# Side-chain replacements in a minibinder against a probable two-component response regulator

The target was a probable two-component response regulator from bacteria.

Target sequence: MKTRILYIENHPVFAASAQDVFLSDCEITVAPDMASVLAALESQRFDLALVDFDLDDCKGDEVTRVIRERFPQLKIIAASSHAQGNAKIQKAGADAVCGKMEFSKIREIIEQVLERPI

Starting binder: PTEQEEHDALMAAFDAQAQVYEFEDIIRERKENGDDFDEGYYRRRLKRLKALYKEKVAERQKVLDAYLAQ

Modelled complex:
Amino acid sequence: MKTRILYIENHPVFAASAQDVFLSDCEITVAPDMASVLAALESQRFDLALVDFDLDDCKGDEVTRVIRERFPQLKIIAASSHAQGNAKIQKAGADAVCGKMEFSKIREIIEQVLERPI
Amino acid sequence: PTEQEEHDALMAAFDAQAQVYEFEDIIRERKENGDDFDEGYYRRRLKRLKALYKEKVAERQKVLDAYLAQ
Repeated sequence: MKTRILYIENHPVFAASAQDVFLSDCEITVAPDMASVLAALESQRFDLALVDFDLDDCKGDEVTRVIRERFPQLKIIAASSHAQGNAKIQKAGADAVCGKMEFSKIREIIEQVLERPI
Repeated sequence: PTEQEEHDALMAAFDAQAQVYEFEDIIRERKENGDDFDEGYYRRRLKRLKALYKEKVAERQKVLDAYLAQ
């Protein structure tokens, strides 16, 4: 039973690389914009979302607010290289922050948020 | 490519991206504070940081493509 992650990221290379390096035992779905996020959330279940701040058509705090409104139980981790962006995502209701420069801690933070091992 | 080479390429791209955002924030804050600063110098440095970021993303893409071809 794999941890299912919605990775909200507009750079598919970064998402694929982060999966290979840090999350190879997780099931990753990548969504680069608001429409893709909503489509994914309506079509399958996820344990958490990783949210980048600078996306194709919106910002990560906007996505976070929509998720909190429509999927209030979904766990959210702010995961941008943009420090002020991570702060905005946290204010919008993210459960934790793991900036891209601290991604070596991503597995630990996921386990803390989910309160279980990956 | 090795797992370490993939890790290093990814982290280099993340670091370069973080530097671009940080420098953009510095410029914005100085303008908002009304600071007297050489905006031309800062804009030229930002342009160099963005070029470095594009280089690291391209390097990361090559590493990923080689990894997936295995």

None of these binders was made or assayed; all structures and binding effects are computed predictions.

## Mutant 1: Phe14 to Trp

Replacing binder Phe14 with Trp, in helix 1, gave a predicted loss in binding. The phenyl ring had rested against target Phe14 and Lys100. With the larger indole, the binder could not be placed reliably on the target, so there were no new contacts to explain the result. The starting design remained the running best.

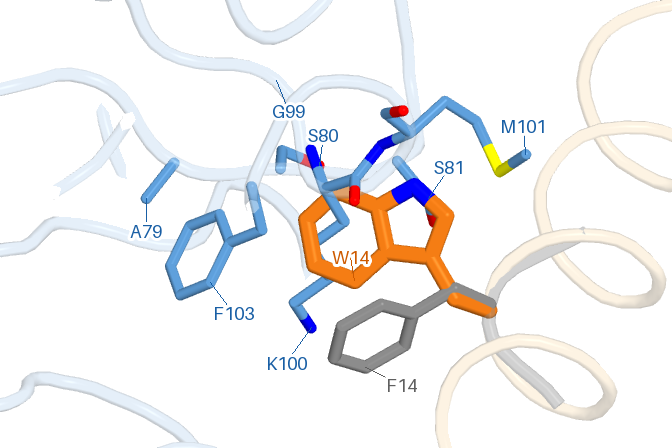
Binder Phe14 to Trp, laid onto the earlier pose near target Lys100, Met101 and Phe103, with the old side chain gray, the new one orange and target residues blue. Dashes in these pictures mark polar contacts in a single prediction; a bond that most other predictions lack is treated as absent in the text.

## Mutant 2: Tyr53 to Lys

Tyr53 to Lys, in the binder's second helix, left predicted binding about the same. The tyrosine had hydrogen-bonded to target His11 and lain against target Phe14, whereas the lysine only grazed His11. Giving up those interactions cost little, which suggested that they were not central to the interface. Tyr53 was retained.

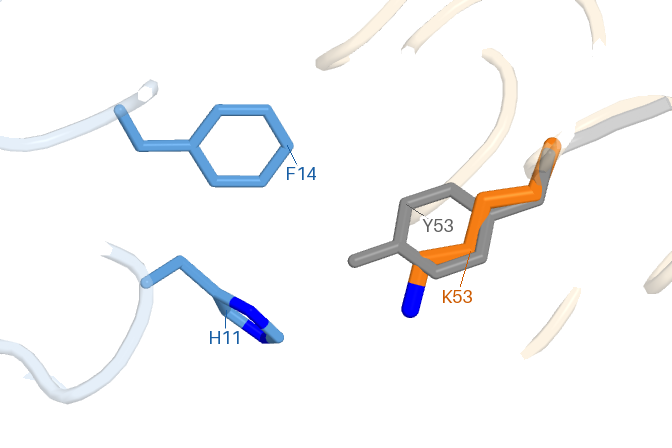
Binder Tyr53 to Lys, beside target His11 and Phe14.

## Mutant 3: Met11 to Glu

A predicted loss followed when binder Met11 was changed to Glu. From helix 1, the methionine had met target Phe22 and Met101, both nonpolar. No dependable complex emerged for the mutant, but a likely problem was the cost of stripping water from a carboxylate to set it against a greasy surface. The replacement was dropped.

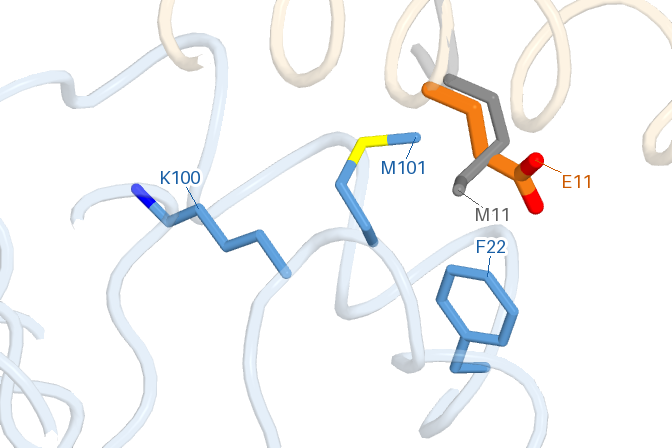
Binder Met11 to Glu, overlaid on the earlier pose, with target Phe22, Lys100 and Met101.

## Mutant 4: Tyr21 to Asn

Changing binder Tyr21 to Asn, farther along helix 1, caused a large predicted loss. The tyrosine had hydrogen-bonded to target Asp54 while lying against Asp54, Ser81 and His82. Asparagine can also form hydrogen bonds, but it probably lacked the reach and broad face of the ring. The mutant's placement was too uncertain to check this, and Tyr21 stayed.

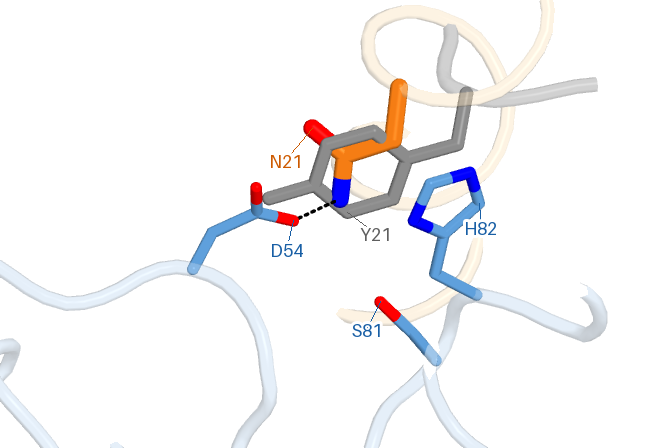
Binder Tyr21 to Asn, among target Asp54, Ser81 and His82.

## Mutant 5: Tyr21 to Arg

Arg in place of binder Tyr21 also produced a large predicted loss. In principle, a long, positive side chain could have paired with target Asp54, the tyrosine's hydrogen-bond partner, but no trustworthy binding arrangement was found. Length and complementary charge apparently could not stand in for an aromatic ring beside target Ser81 and His82. The running best was unchanged.

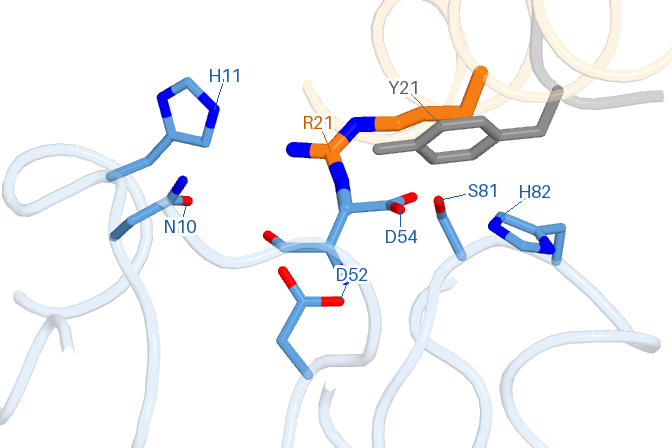
Binder Tyr21 to Arg, with target residues including Asp52, Asp54, Ser81 and His82.

## Mutant 6: Glu6 to Arg

Glu6 to Arg, near the start of the binder's first helix, brought a large predicted gain. The glutamate had touched target Val21 but held its negative charge close to target Asp20. Arginine settled against Asp20 and formed a salt bridge with it, and binder Arg60 picked up a salt bridge to the same aspartate. Turning repulsion into attraction was the likely source of the improvement. This mutant became the running best.

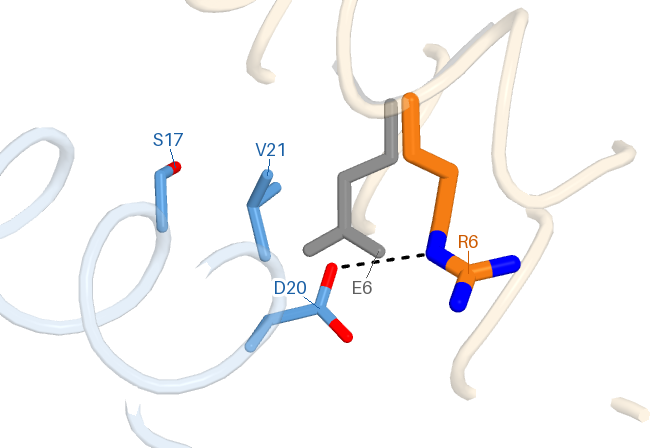
Binder Glu6 to Arg, near target Ser17, Asp20 and Val21.

## Mutant 7: Phe14 to Trp

With Arg6 in place, binder Phe14 to Trp was tried again and yielded a predicted gain. Phenylalanine had contacted target Phe14, Lys100 and Phe103; tryptophan kept these and also reached target Ala18 and Phe22. Elsewhere, binder Gln17 stopped packing against target Phe14 and Ser81, and binder Asp25 lost a hydrogen bond to target Gln84.

Fuller coverage of the nonpolar patch seemed to outweigh those costs. The contrast with mutant 1 showed that the effect depended on the rest of the binder, perhaps because Arg6 steadied the complex. Trp14 joined Arg6 in the running best.

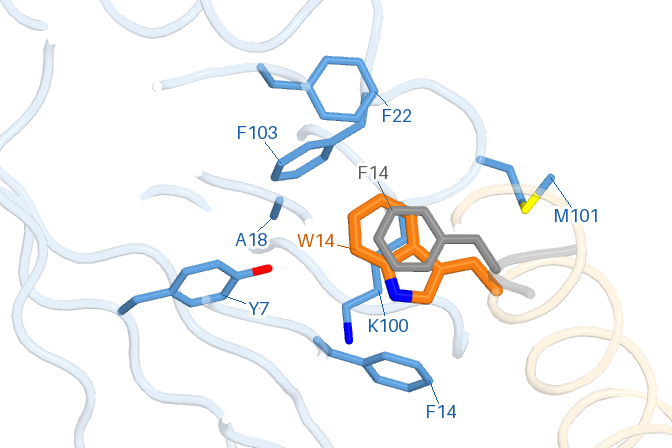
Binder Phe14 to Trp, with target residues including Phe14, Ala18, Phe22, Lys100 and Phe103.

## Mutant 8: Ala18 to His

Predicted binding was essentially unchanged by Ala18 to His in binder helix 1. Alanine had touched target Ser81. Histidine preserved that contact, hydrogen-bonded to the serine's backbone and extended to target Met101. The added interactions may only have repaid the cost of partly burying a polar ring. Ala18 was kept.

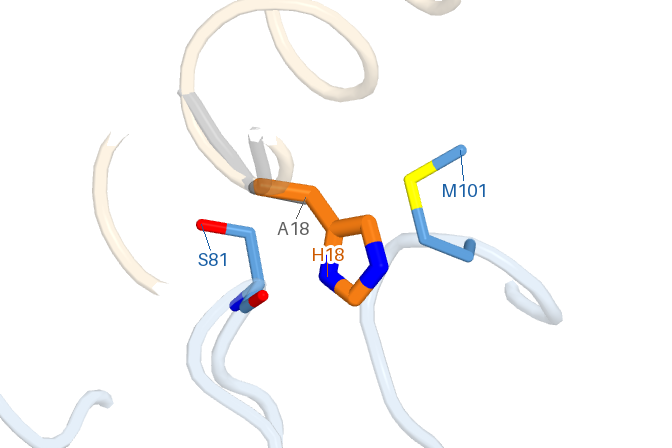
Binder Ala18 to His, next to target Ser81 and Met101.

## Mutant 9: Tyr21 to Leu

The replacement of binder Tyr21 with Leu led to a predicted loss. In the running best, the tyrosine lay against target Asp54 and His82, though it no longer made its original hydrogen bond. Leucine reached only His82. Together with the Asn and Arg mutants, this pointed to the size and flat shape of the ring as the useful features. Tyr21 again stayed.

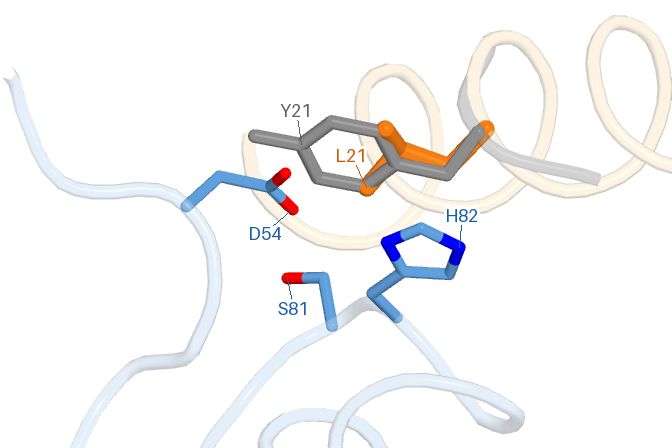
Binder Tyr21 to Leu, alongside target Asp54, Ser81 and His82.

## Mutant 10: Tyr67 to His

Near the end of binder helix 2, Tyr67 to His made no appreciable predicted difference. The tyrosine had only brushed target Asp20, while histidine formed a hydrogen bond with it. That aspartate was already paired with binder Arg6, so another polar partner, competing with water, may have had little to add. The replacement was not carried forward.

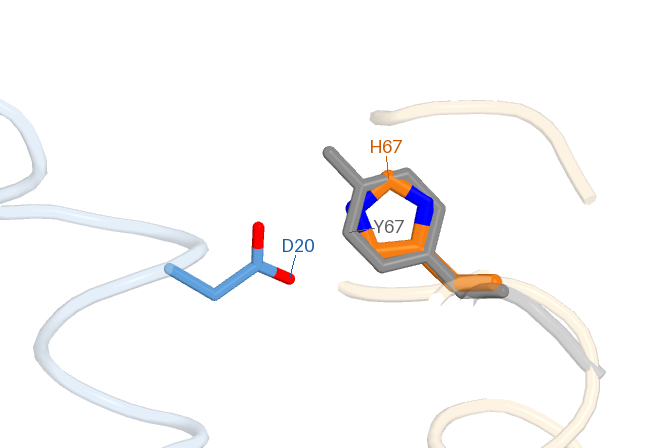
Binder Tyr67 to His, with target Asp20.

## Mutant 11: Asp15 to Phe

A large predicted loss came from Asp15 to Phe in binder helix 1. Both side chains contacted target Met101, but with phenylalanine the binder shifted. Binder Trp14 gained contact with target Ser17 and a hydrogen bond to the backbone of target Lys100, and binder Gln17 met target Phe14.

Meanwhile, binder His7, Leu10 and Met11 came away from target Phe22, Ser17 and Met101, respectively. The bulky ring probably could not fit without unseating this stretch of helix, and the running best kept Asp15.

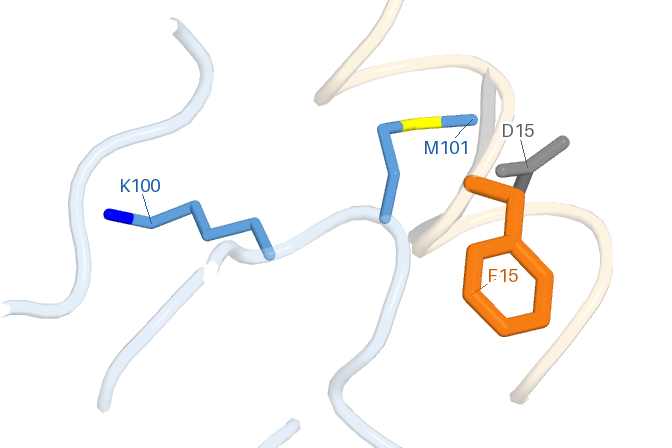
Binder Asp15 to Phe, with the old binder laid onto the new pose near target Lys100 and Met101.

## Mutant 12: Asp25 to Ala

Trimming binder Asp25 to Ala, late in helix 1, resulted in a large predicted loss. The aspartate had hydrogen-bonded to target His82 and sat against both His82 and Gln84. Alanine made no consistent contact with the target. Removing the carboxylate appeared to release an important polar anchor at this end of the interface, and the mutant was set aside.

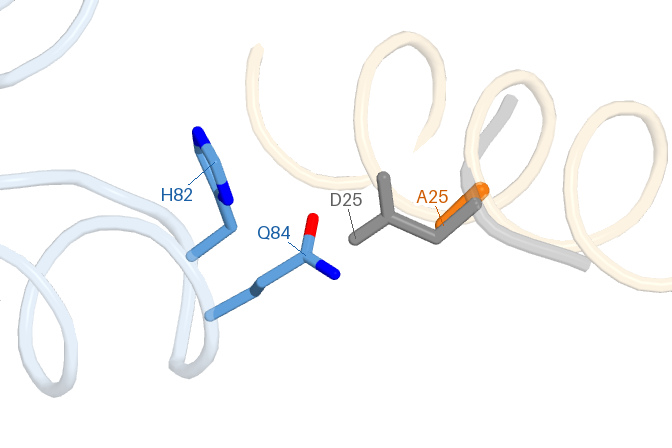
Binder Asp25 to Ala, near target His82 and Gln84.

## Mutant 13: Asp25 to Thr

Binder Asp25 to Thr likewise gave a large predicted loss. Threonine still touched target His82, but lacked the hydrogen bond and the contact with target Gln84. The binder moved: its Trp14 hydrogen-bonded to the backbone of target Lys100, and its Gln17 engaged target His11 and Val13. However, binder Arg6 lost its salt bridge to target Asp20, and binder His7 left target Val21 and Phe22.

A small, neutral hydroxyl side chain seemed unable to hold the helix in position as the carboxylate had. Asp25 remained.

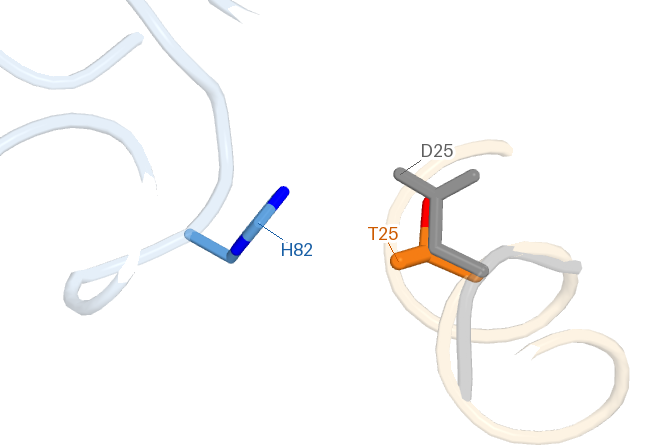
Binder Asp25 to Thr beside target His82, with the old binder superimposed on the new pose.

## Mutant 14: Leu10 to Lys

When Leu10 in binder helix 1 became Lys, the predicted loss was large. Leucine had nestled among target Ser17, Val21 and Phe22, and lysine kept only Val21. The binder repositioned, giving its Trp14 and Gln17 new contacts but breaking the salt bridge from its Arg6 to target Asp20. Binder His7 also parted from target Phe22, and binder Met11 from target Met101.

As at binder position 11, a charge appeared poorly suited to this mostly hydrophobic surface. Leu10 was retained.

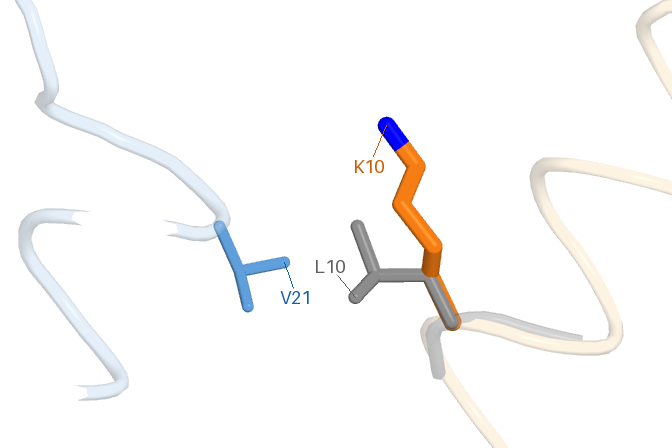
Binder Leu10 to Lys near target Val21, with the old binder laid onto the new pose.

## Mutant 15: Asp25 to Asn

Exchanging binder Asp25 for Asn produced a large predicted loss. Asparagine is nearly the same size as aspartate but uncharged, and the mutant gave no reliable complex in which to look for the former contacts with target His82 and Gln84. Since Ala, Thr and Asn all fared badly, the simplest inference was that this site needed the carboxylate itself. The running best stood.

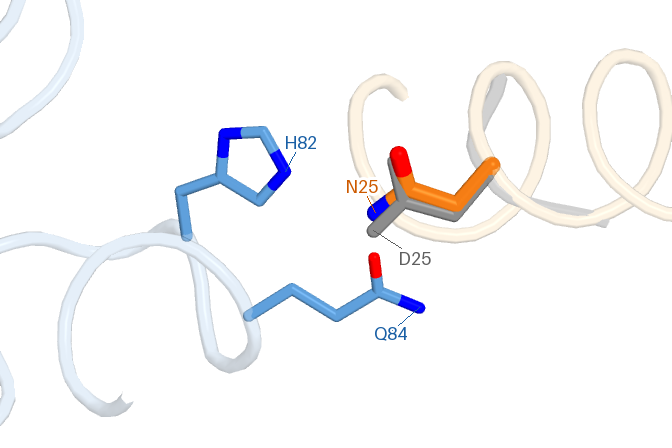
Binder Asp25 to Asn, overlaid on the earlier pose, with target His82 and Gln84.

## Mutant 16: Arg60 to Leu

In binder helix 2, Arg60 to Leu delivered a large predicted gain. In the running best, the arginine had lain along target Val13 and Phe14 and hydrogen-bonded to target Ser17. Leucine gave up the hydrogen bond but packed against the same residues. In addition, binder Leu10 reached target Ala18, and binder Leu64 met target Val13.

A compact nonpolar side chain probably matched this patch better than a long, charged one and let the helices sit more snugly. Leu60 was carried into the running best.

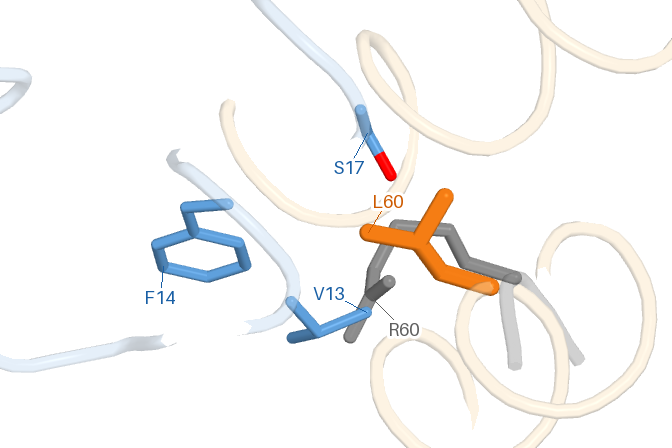
Binder Arg60 to Leu, with target Val13, Phe14 and Ser17.

## Mutant 17: Asp15 to Pro

Binder Asp15 to Pro was predicted to be roughly neutral. Proline touched target Met101, as aspartate had. Binder Ala18 gained contact with that methionine, while binder Ala13 lost contact with target Phe14. Proline usually strains a helix, and the contacts did not explain why it was tolerated, although its small size may have avoided the displacement seen with Phe. Asp15 was kept.

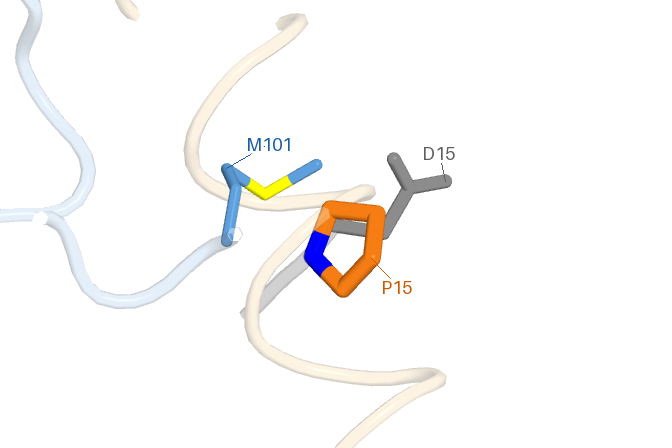
Binder Asp15 to Pro, next to target Met101.

## The best design overall

Mutant 16 was the best design, combining Glu6 to Arg, Phe14 to Trp and Arg60 to Leu. It showed a large predicted gain over the starting binder, and its interface was modelled with confidence.

Final binder: PTEQERHDALMAAWDAQAQVYEFEDIIRERKENGDDFDEGYYRRRLKRLKALYKEKVAELQKVLDAYLAQ

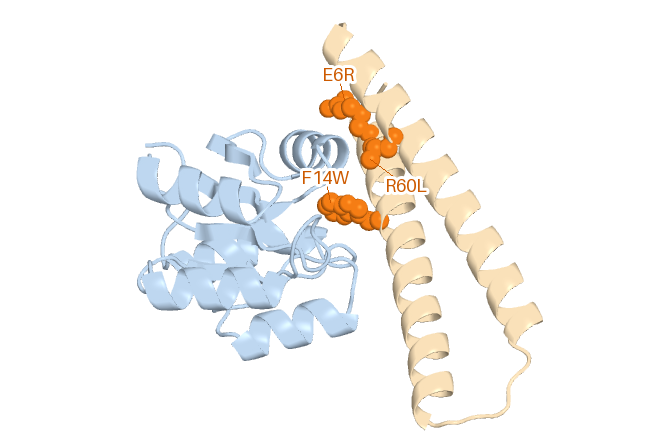
The whole final complex, with the target pale blue, the binder pale orange and the side chains that differ from the start as orange spheres.

## What this target wants from a binder

The predictions favored a hydrophobic center with specific polar contacts at either end. In the center, binder Leu10, Met11 and Trp14 together covered target Phe14, Ala18, Val21, Phe22, Met101 and Phe103, although Trp was preferred to Phe only with Arg6 present. From helix 2, binder Leu60 extended the nonpolar surface over target Val13 and Phe14.

At one end, the predictions favored a positive side chain at binder position 6, facing target Asp20. At the other, they favored an aromatic ring at binder position 21, against target Asp54 and His82, and an aspartate at position 25, beside target His82 and Gln84.

The binder features to avoid, judging by the predicted losses, were Lys at position 10, Glu at 11, a bulky ring at 15, nonaromatic residues at 21 and neutral ones at 25. Extra hydrogen bonds from positions 18 and 67 brought no predicted benefit, and losing the one from position 53 cost little. Matching shape, hydrophobicity and charge to each part of the target appeared to matter more than accumulating hydrogen bonds.